Editing a minibinder against a Dyadobacter helix-turn-helix protein

The target is a helix-turn-helix domain-containing protein from Dyadobacter.

Target sequence: MFEIIRIKRLRENLNLSETQFAKKIGVSQATYNRLEKGSGNFTADAISQIVAIFEVSPYWLLLGEGGEEPVFLKQSNTNDQITITKDEFIELQRKALRQEDRIRELEREVEELKKN

Starting binder: DKKKSKKIIRQLKDLLKLEKRLLRLLERWLRSVSDISEEDRRRFRKYIAKLFVELFIFANIILQKFRKGGVDEKAFVKLKKRFKKLLKKFRKIQ

Co-folded model of the target and the binder:
């Protein structure tokens, strides 16, 4: 799995042992050791924790965008804790609607290209 | 509180349906024999994949927060299982 290679590269970039990295993301050392060696797949929970804790780009982590070295999210005002607030709930709804619009635009664009 | 929990579950389910549509679009794109240029094909594929990744990570973070504040363990387990299936499908399409 390509994300396994990038997760290992991230751990090495941060100078963390497997035990230290596993502890930070809430995975047992034994489980992390097996996963990093390619026996199994990281869960959605683990991947999300890696993004949230280390602030790496999820596009780098899951898609390899930016190359083999870790791409970190740009620093912003980061006092935002990951909690379920009224605003986050509304944003979830808005994000879904925005994605649906983007999908429709893509489908329309593809159909226009085919007509020519 | 219970109303809020039910709303969150419903919206996560709707998000799941949207994620499924994104994966189907990505899969169709990979199979399509098209007159579209290779550059345009690559651009659309990348755009769809980025939308999926963005939405998937955001939704999964919300799901984890929901468990900390929520009371519906059965719904949590079901949603987590559905997100696991989506991730598996995404990896397969890659």

Every structure and effect described here is computed, and none has been confirmed by experiment.

1. Problem: Binder Gln11 rests against target Phe89 and Gln93, while Lys46 and Lys80 form salt bridges with target Glu65 and Asp45. What does Q11M+K46P+K80F do? Solution: The predicted effect is strongly negative, and the binder cannot be placed reliably. Lost charge pairs or a helix-breaking proline could be responsible. The starting binder remains the working design.

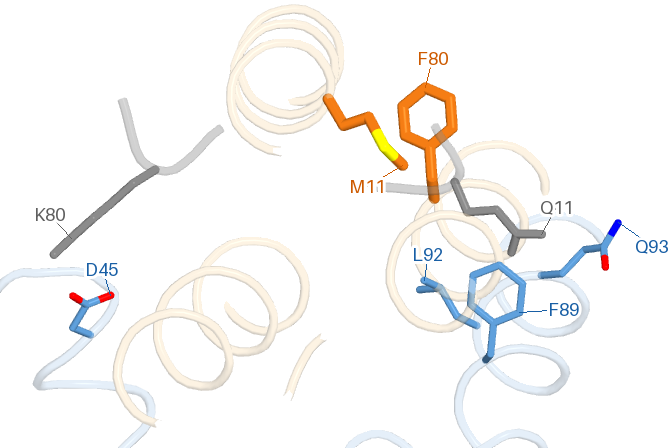
Q11M and K80F overlaid on the earlier pose near target Asp45, Phe89 and Gln93, with old side chains gray, new ones orange and target residues blue. Only one of the repeated predictions is pictured each time, with dashes for its possible hydrogen bonds; the description keeps to bonds found in a majority of the models.

2. Problem: Binder Lys65 lies against target Ile84. How does K65I fare? Solution: It has a strongly negative predicted effect, leaving the binding arrangement uncertain. Despite its hydrophobic neighbor, this position may need a flexible, polar side chain.

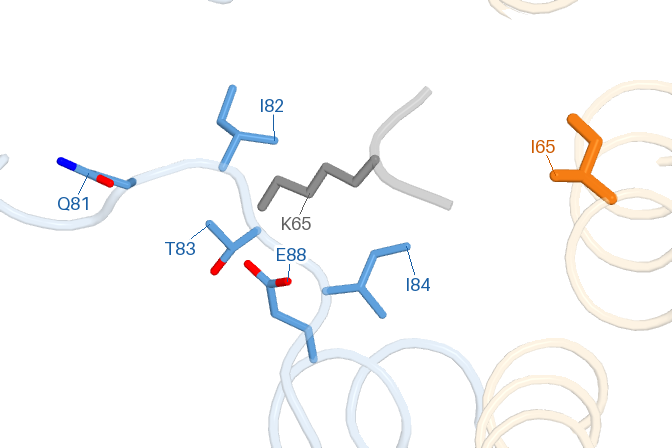
K65I overlaid on the earlier pose near target Ile82, Ile84 and Glu88.

3. Problem: Binder Leu18 touches target Ala96, Gln99, Glu100 and Ile103. What follows from L18R? Solution: The predicted effect is negative, and no dependable pose emerges. Arginine could pair with Glu100, but this spot probably suits a compact hydrophobic residue.

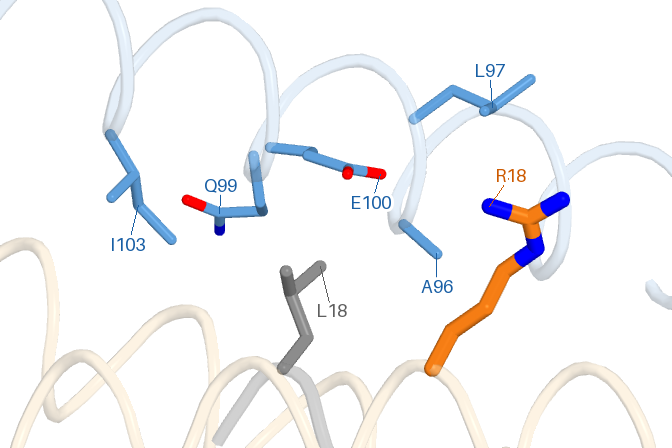
L18R overlaid on the earlier pose near target Ala96, Glu100 and Ile103.

4. Problem: Binder Lys84, in the third helix, has no steady target contact. Does K84D matter? Solution: The predicted effect is strongly positive, and this becomes the working design. Asp84 hydrogen-bonds to the backbone of target Ala44, although binder Asn60 loses its bonds to Ala44 and Ser48. Ala44 begins a helix, where exposed backbone NH groups likely welcome a carboxylate.

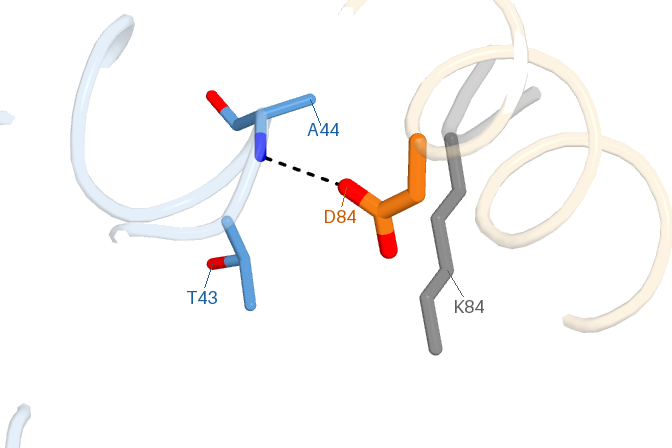
K84D beside target Thr43 and Ala44.

5. Problem: Binder Leu18 meets target Ala96, Glu100 and Ile103; Leu51 grazes Gln99, Arg102 and Ile103; Lys65 touches Ile82 and Ile84. What about L18I+L51I+K65E? Solution: The predicted effect is neutral, so the working design stays. Ile18 keeps Ala96, Ile51 meets Gln99, and Glu65 keeps Ile84. Preserving hydrophobicity at 18 and 51 and polarity at 65 may suffice.

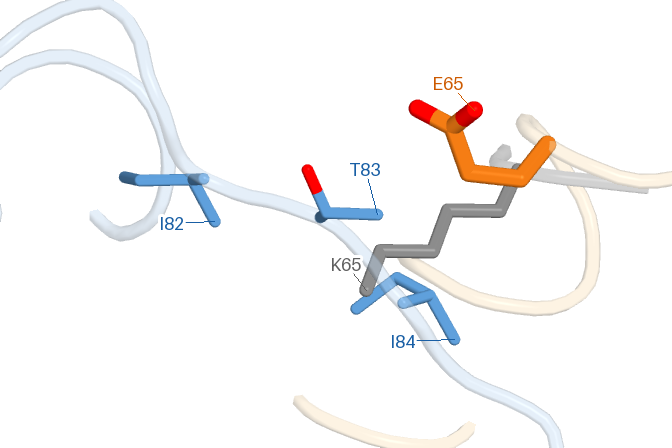
K65E beside target Ile82, Thr83 and Ile84.

6. Problem: Binder Gln64 hydrogen-bonds to target Asp45. What does Q64K bring? Solution: A positive predicted effect makes this the working design. Lys64 forms a salt bridge with Asp45 and lies along target Gln49. A full positive charge plausibly complements the aspartate better than a neutral amide does.

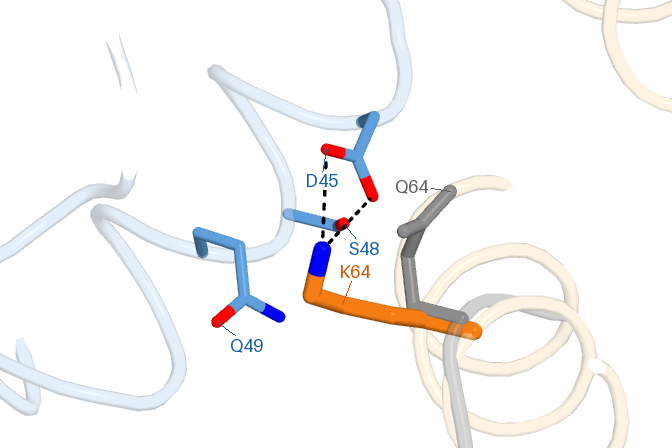
Q64K beside target Asp45, Ser48 and Gln49.

7. Problem: Binder Phe56, in the second helix, covers target Ala44. How does F56V compare? Solution: The predicted effect is strongly negative, with no trustworthy placement of the binder. Valine is probably too short to fill the space left by the ring.

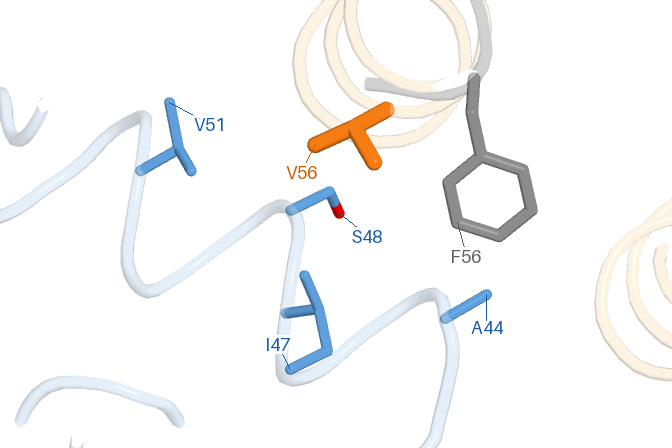
F56V overlaid on the earlier pose near target Ala44, Ile47 and Val51.

8. Problem: Binder Asp14, in the first helix, has no lasting target partner. What does D14Q change? Solution: Its predicted effect is negligible, and the edit is not kept. Gln14 also finds no steady partner, which may explain why removing the charge matters so little.

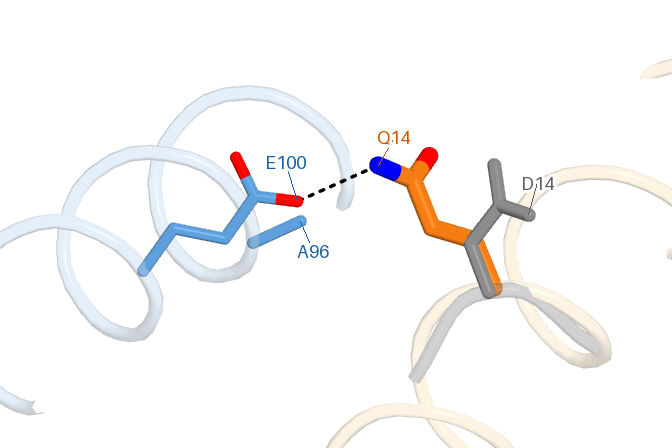
D14Q near target Ala96 and Glu100.

9. Problem: Binder Arg21 pairs with target Glu100 and Glu107, Trp29 touches Glu107 and Val110, and loop residue Ile36 meets Leu113. What comes of R21K+W29F+I36M? Solution: The predicted effect is strongly negative, and the pose shifts. Lys21 keeps Glu100 but approaches the like charge of target Arg104, Phe29 only brushes Val110, and Met36 touches Val110 and Leu113. Repulsion and a smaller ring may both contribute.

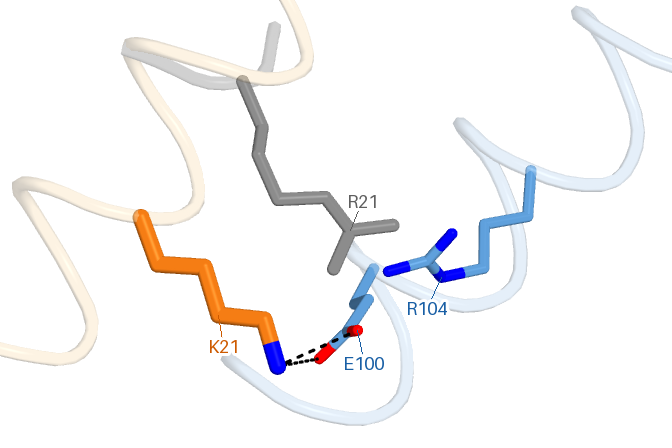
R21K near target Glu100 and Arg104, with the old binder overlaid on the new pose.

10. Problem: Binder Asp35 grazes target Leu113, while Leu51 touches target Gln99 and Leu55 skims it. How does D35E+L51I+L55F fare? Solution: Here the predicted effect is negative. Glu35 brushes target Lys114, Ile51 recedes from Gln99, and Phe55 spreads over Lys95, Ala96 and Gln99. Binder Lys65 loses a hydrogen bond to the backbone of target Ile84. The ring may disturb the fit, but no edit is isolated.

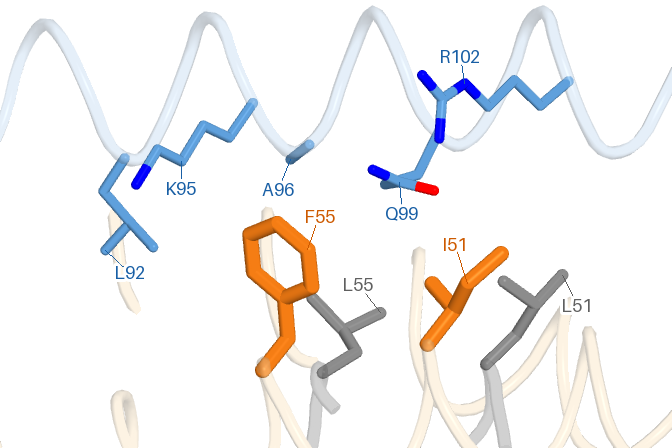
L55F and L51I near target Lys95, Ala96 and Gln99.

11. Problem: Binder Phe52 makes no consistent target contact. What happens with F52D? Solution: The predicted effect is strongly negative, and the complex is no longer modelled reliably. Target contacts do not explain this; the ring may support the binder's own core, where a charge would be costly.

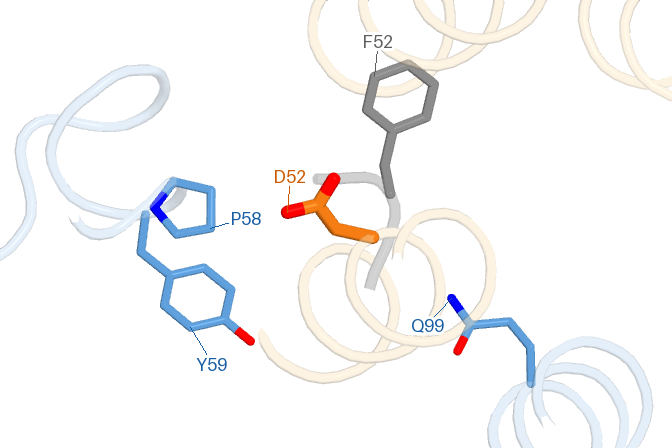
F52D overlaid on the earlier pose near target Pro58, Tyr59 and Gln99.

12. Problem: Binder Leu51 rests against target Gln99. What does L51D do? Solution: It gives a strongly negative predicted effect. Asp51 gains a salt bridge with target Arg102, but binder Lys46 loses its bridge to Glu65, and binder Glu54 its hydrogen bond to Tyr59. A short carboxylate probably replaces leucine's nonpolar surface poorly and sits uneasily near Glu54.

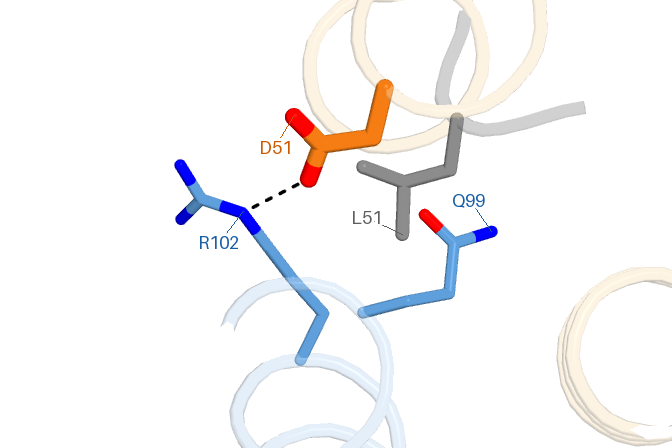
L51D beside target Gln99 and Arg102.

13. Problem: With binder Leu51 still against target Gln99, what does L51R do? Solution: The predicted effect is neutral, and the working design is unchanged. Arg51 keeps the Gln99 contact, and binder Tyr47 gains one with target Arg102. Arginine's long hydrocarbon stem can presumably stand in for leucine.

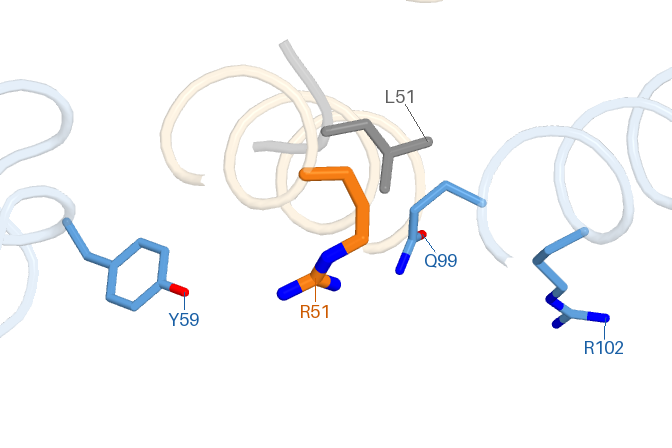
L51R near target Tyr59, Gln99 and Arg102.

14. Problem: Binder Leu55 makes only light contact with target Gln99. How does L55N compare? Solution: The predicted effect is negative. Asn55 hydrogen-bonds to target Lys95 and Gln99, but contacts fade elsewhere, including the bridge from binder Arg21 to target Glu100. The new bonds may not repay the cost of enclosing a polar group that also favors helices less.

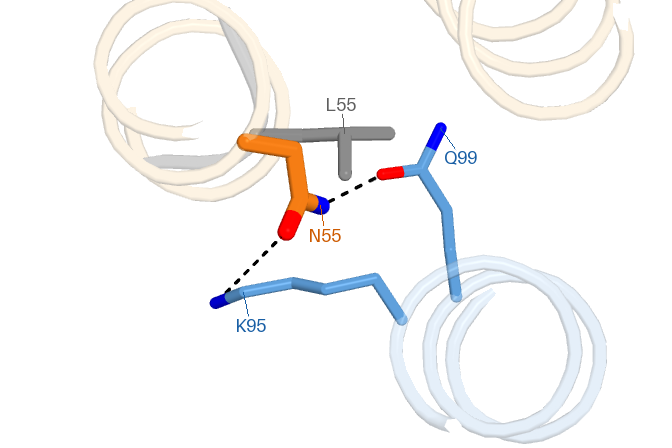
L55N beside target Lys95 and Gln99.

15. Problem: Binder Arg21 forms salt bridges with target Glu100 and Glu107. What follows from R21L? Solution: The predicted effect is negligible, and arginine stays. Leu21 touches Glu100 without any charge pairing, suggesting that these bridges contribute little overall.

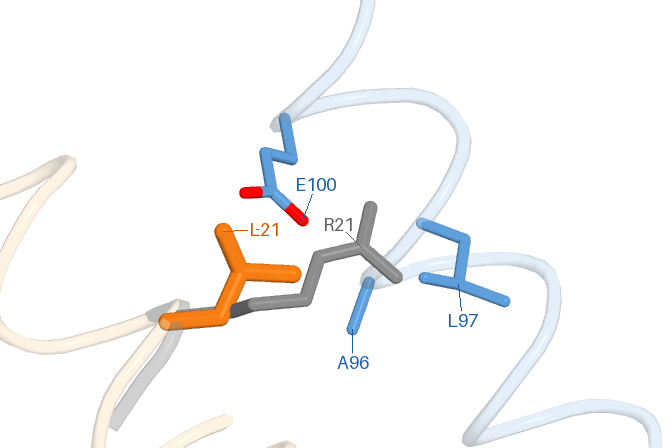
R21L near target Ala96, Leu97 and Glu100, with the old binder overlaid on the new pose.

16. Problem: Binder Phe90, in the third helix, leans on target Leu63. What does F90E bring? Solution: A strongly negative predicted effect comes with an unresolved binding arrangement. Glutamate likely puts an unpaired charge against a hydrophobic patch that the ring covers well.

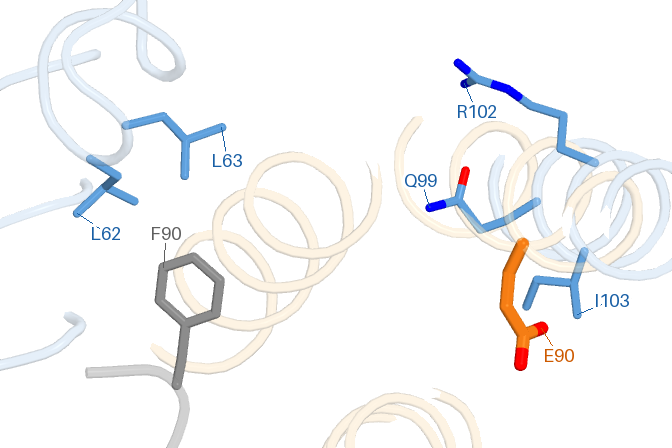
F90E overlaid on the earlier pose near target Leu62 and Leu63.

17. Problem: Binder Asp14 has no steady partner, Lys50 touches target Tyr59 and pairs with Glu65, and Leu51 meets Gln99. What about D14Q+K50R+L51R? Solution: The predicted effect is positive, giving a new working design. Gln14 grazes target Glu100, Arg50 keeps both partners while lying more fully against Glu65, and Arg51 retains Gln99. Binder Glu54 also gains a hydrogen bond to Gln99. D14Q and L51R are each neutral alone, which points to K50R or to cooperation among the edits, but K50R is not tested separately.

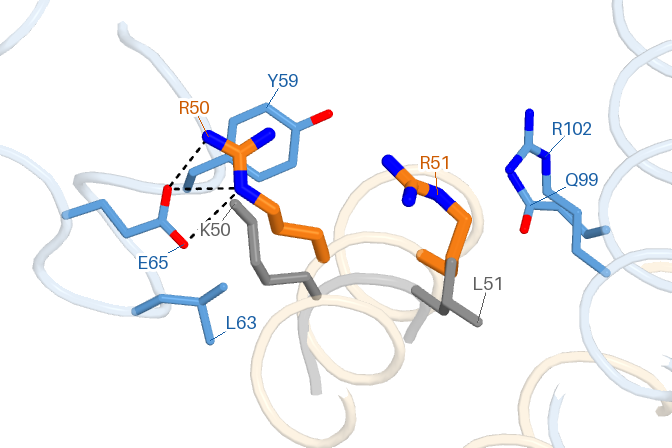
K50R and L51R near target Tyr59, Glu65 and Gln99.

18. Problem: Binder Gln14 brushes target Glu100, Leu18 touches Ala96 and Glu100, and Asn60 skims Ala44 and Ser48. How does Q14L+L18Y+N60E fare? Solution: The predicted effect is strongly negative. Leu14 reaches Ala96, and Tyr18 spreads to Gln99 and Ile103 and hydrogen-bonds to Glu100. Glu60 meets Ala44 but nears the like charge of target Asp45, while binder Glu54 loses its bonds to Tyr59 and Gln99. Repulsion at 60 or crowding at 18 could be the cause.

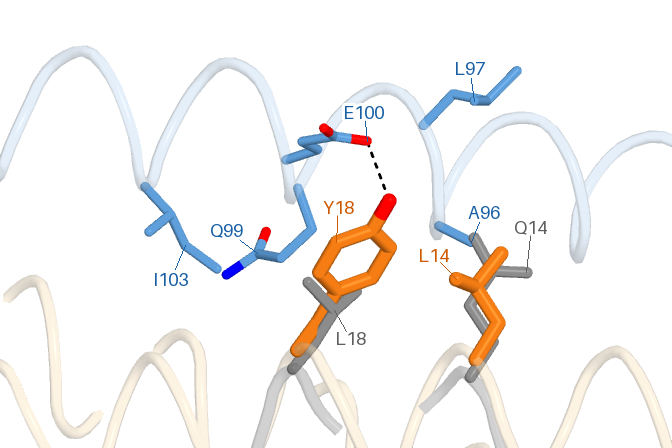
L18Y and Q14L near target Ala96, Glu100 and Ile103.

Design 17 is the best overall. It carries D14Q+K50R+L51R+Q64K+K84D, and its predicted effect relative to the start is strongly positive, with a confidently modelled interface.

Final binder: DKKKSKKIIRQLKQLLKLEKRLLRLLERWLRSVSDISEEDRRRFRKYIARRFVELFIFANIILKKFRKGGVDEKAFVKLKKRFDKLLKKFRKIQ

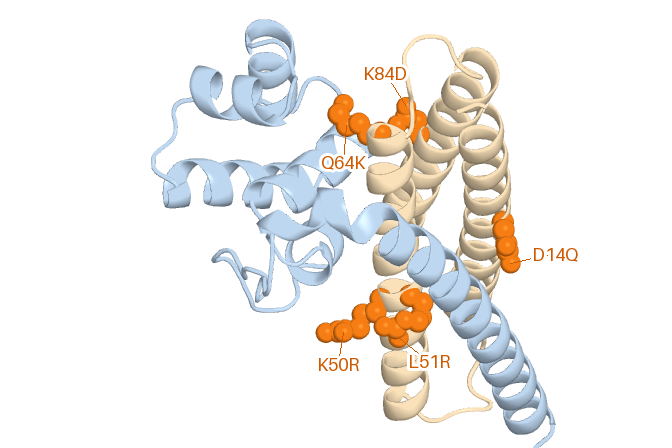
The final complex, with the target pale blue, the binder pale orange and the side chains that differ from the start as orange spheres.

What does this target want? The predictions favor hydrophobic coverage of two surfaces. Binder Ile8, Leu15, Leu18, Leu22, Trp29 and Phe44 follow the long target helix from Phe89 to Leu113. Binder Val53, Phe56, Ile57 and Phe90 cover the surface around target Ala44, Val51, Leu62 and Leu63. Around these, the predictions favor aspartate at binder position 84 for the Ala44 backbone, lysine at 64 for Asp45 and, less certainly, arginine at 50 for Tyr59 and Glu65.

They also favor keeping the rings at binder positions 52, 56 and 90, a compact hydrophobic residue at 18, leucine at 55 and a polar side chain at 65. Position 51 accepts leucine or arginine, but aspartate is best avoided there, as probably is an acid facing target Asp45. An added salt bridge or hydrogen bond does not necessarily improve predicted binding when it replaces a well-fitting hydrophobic side chain.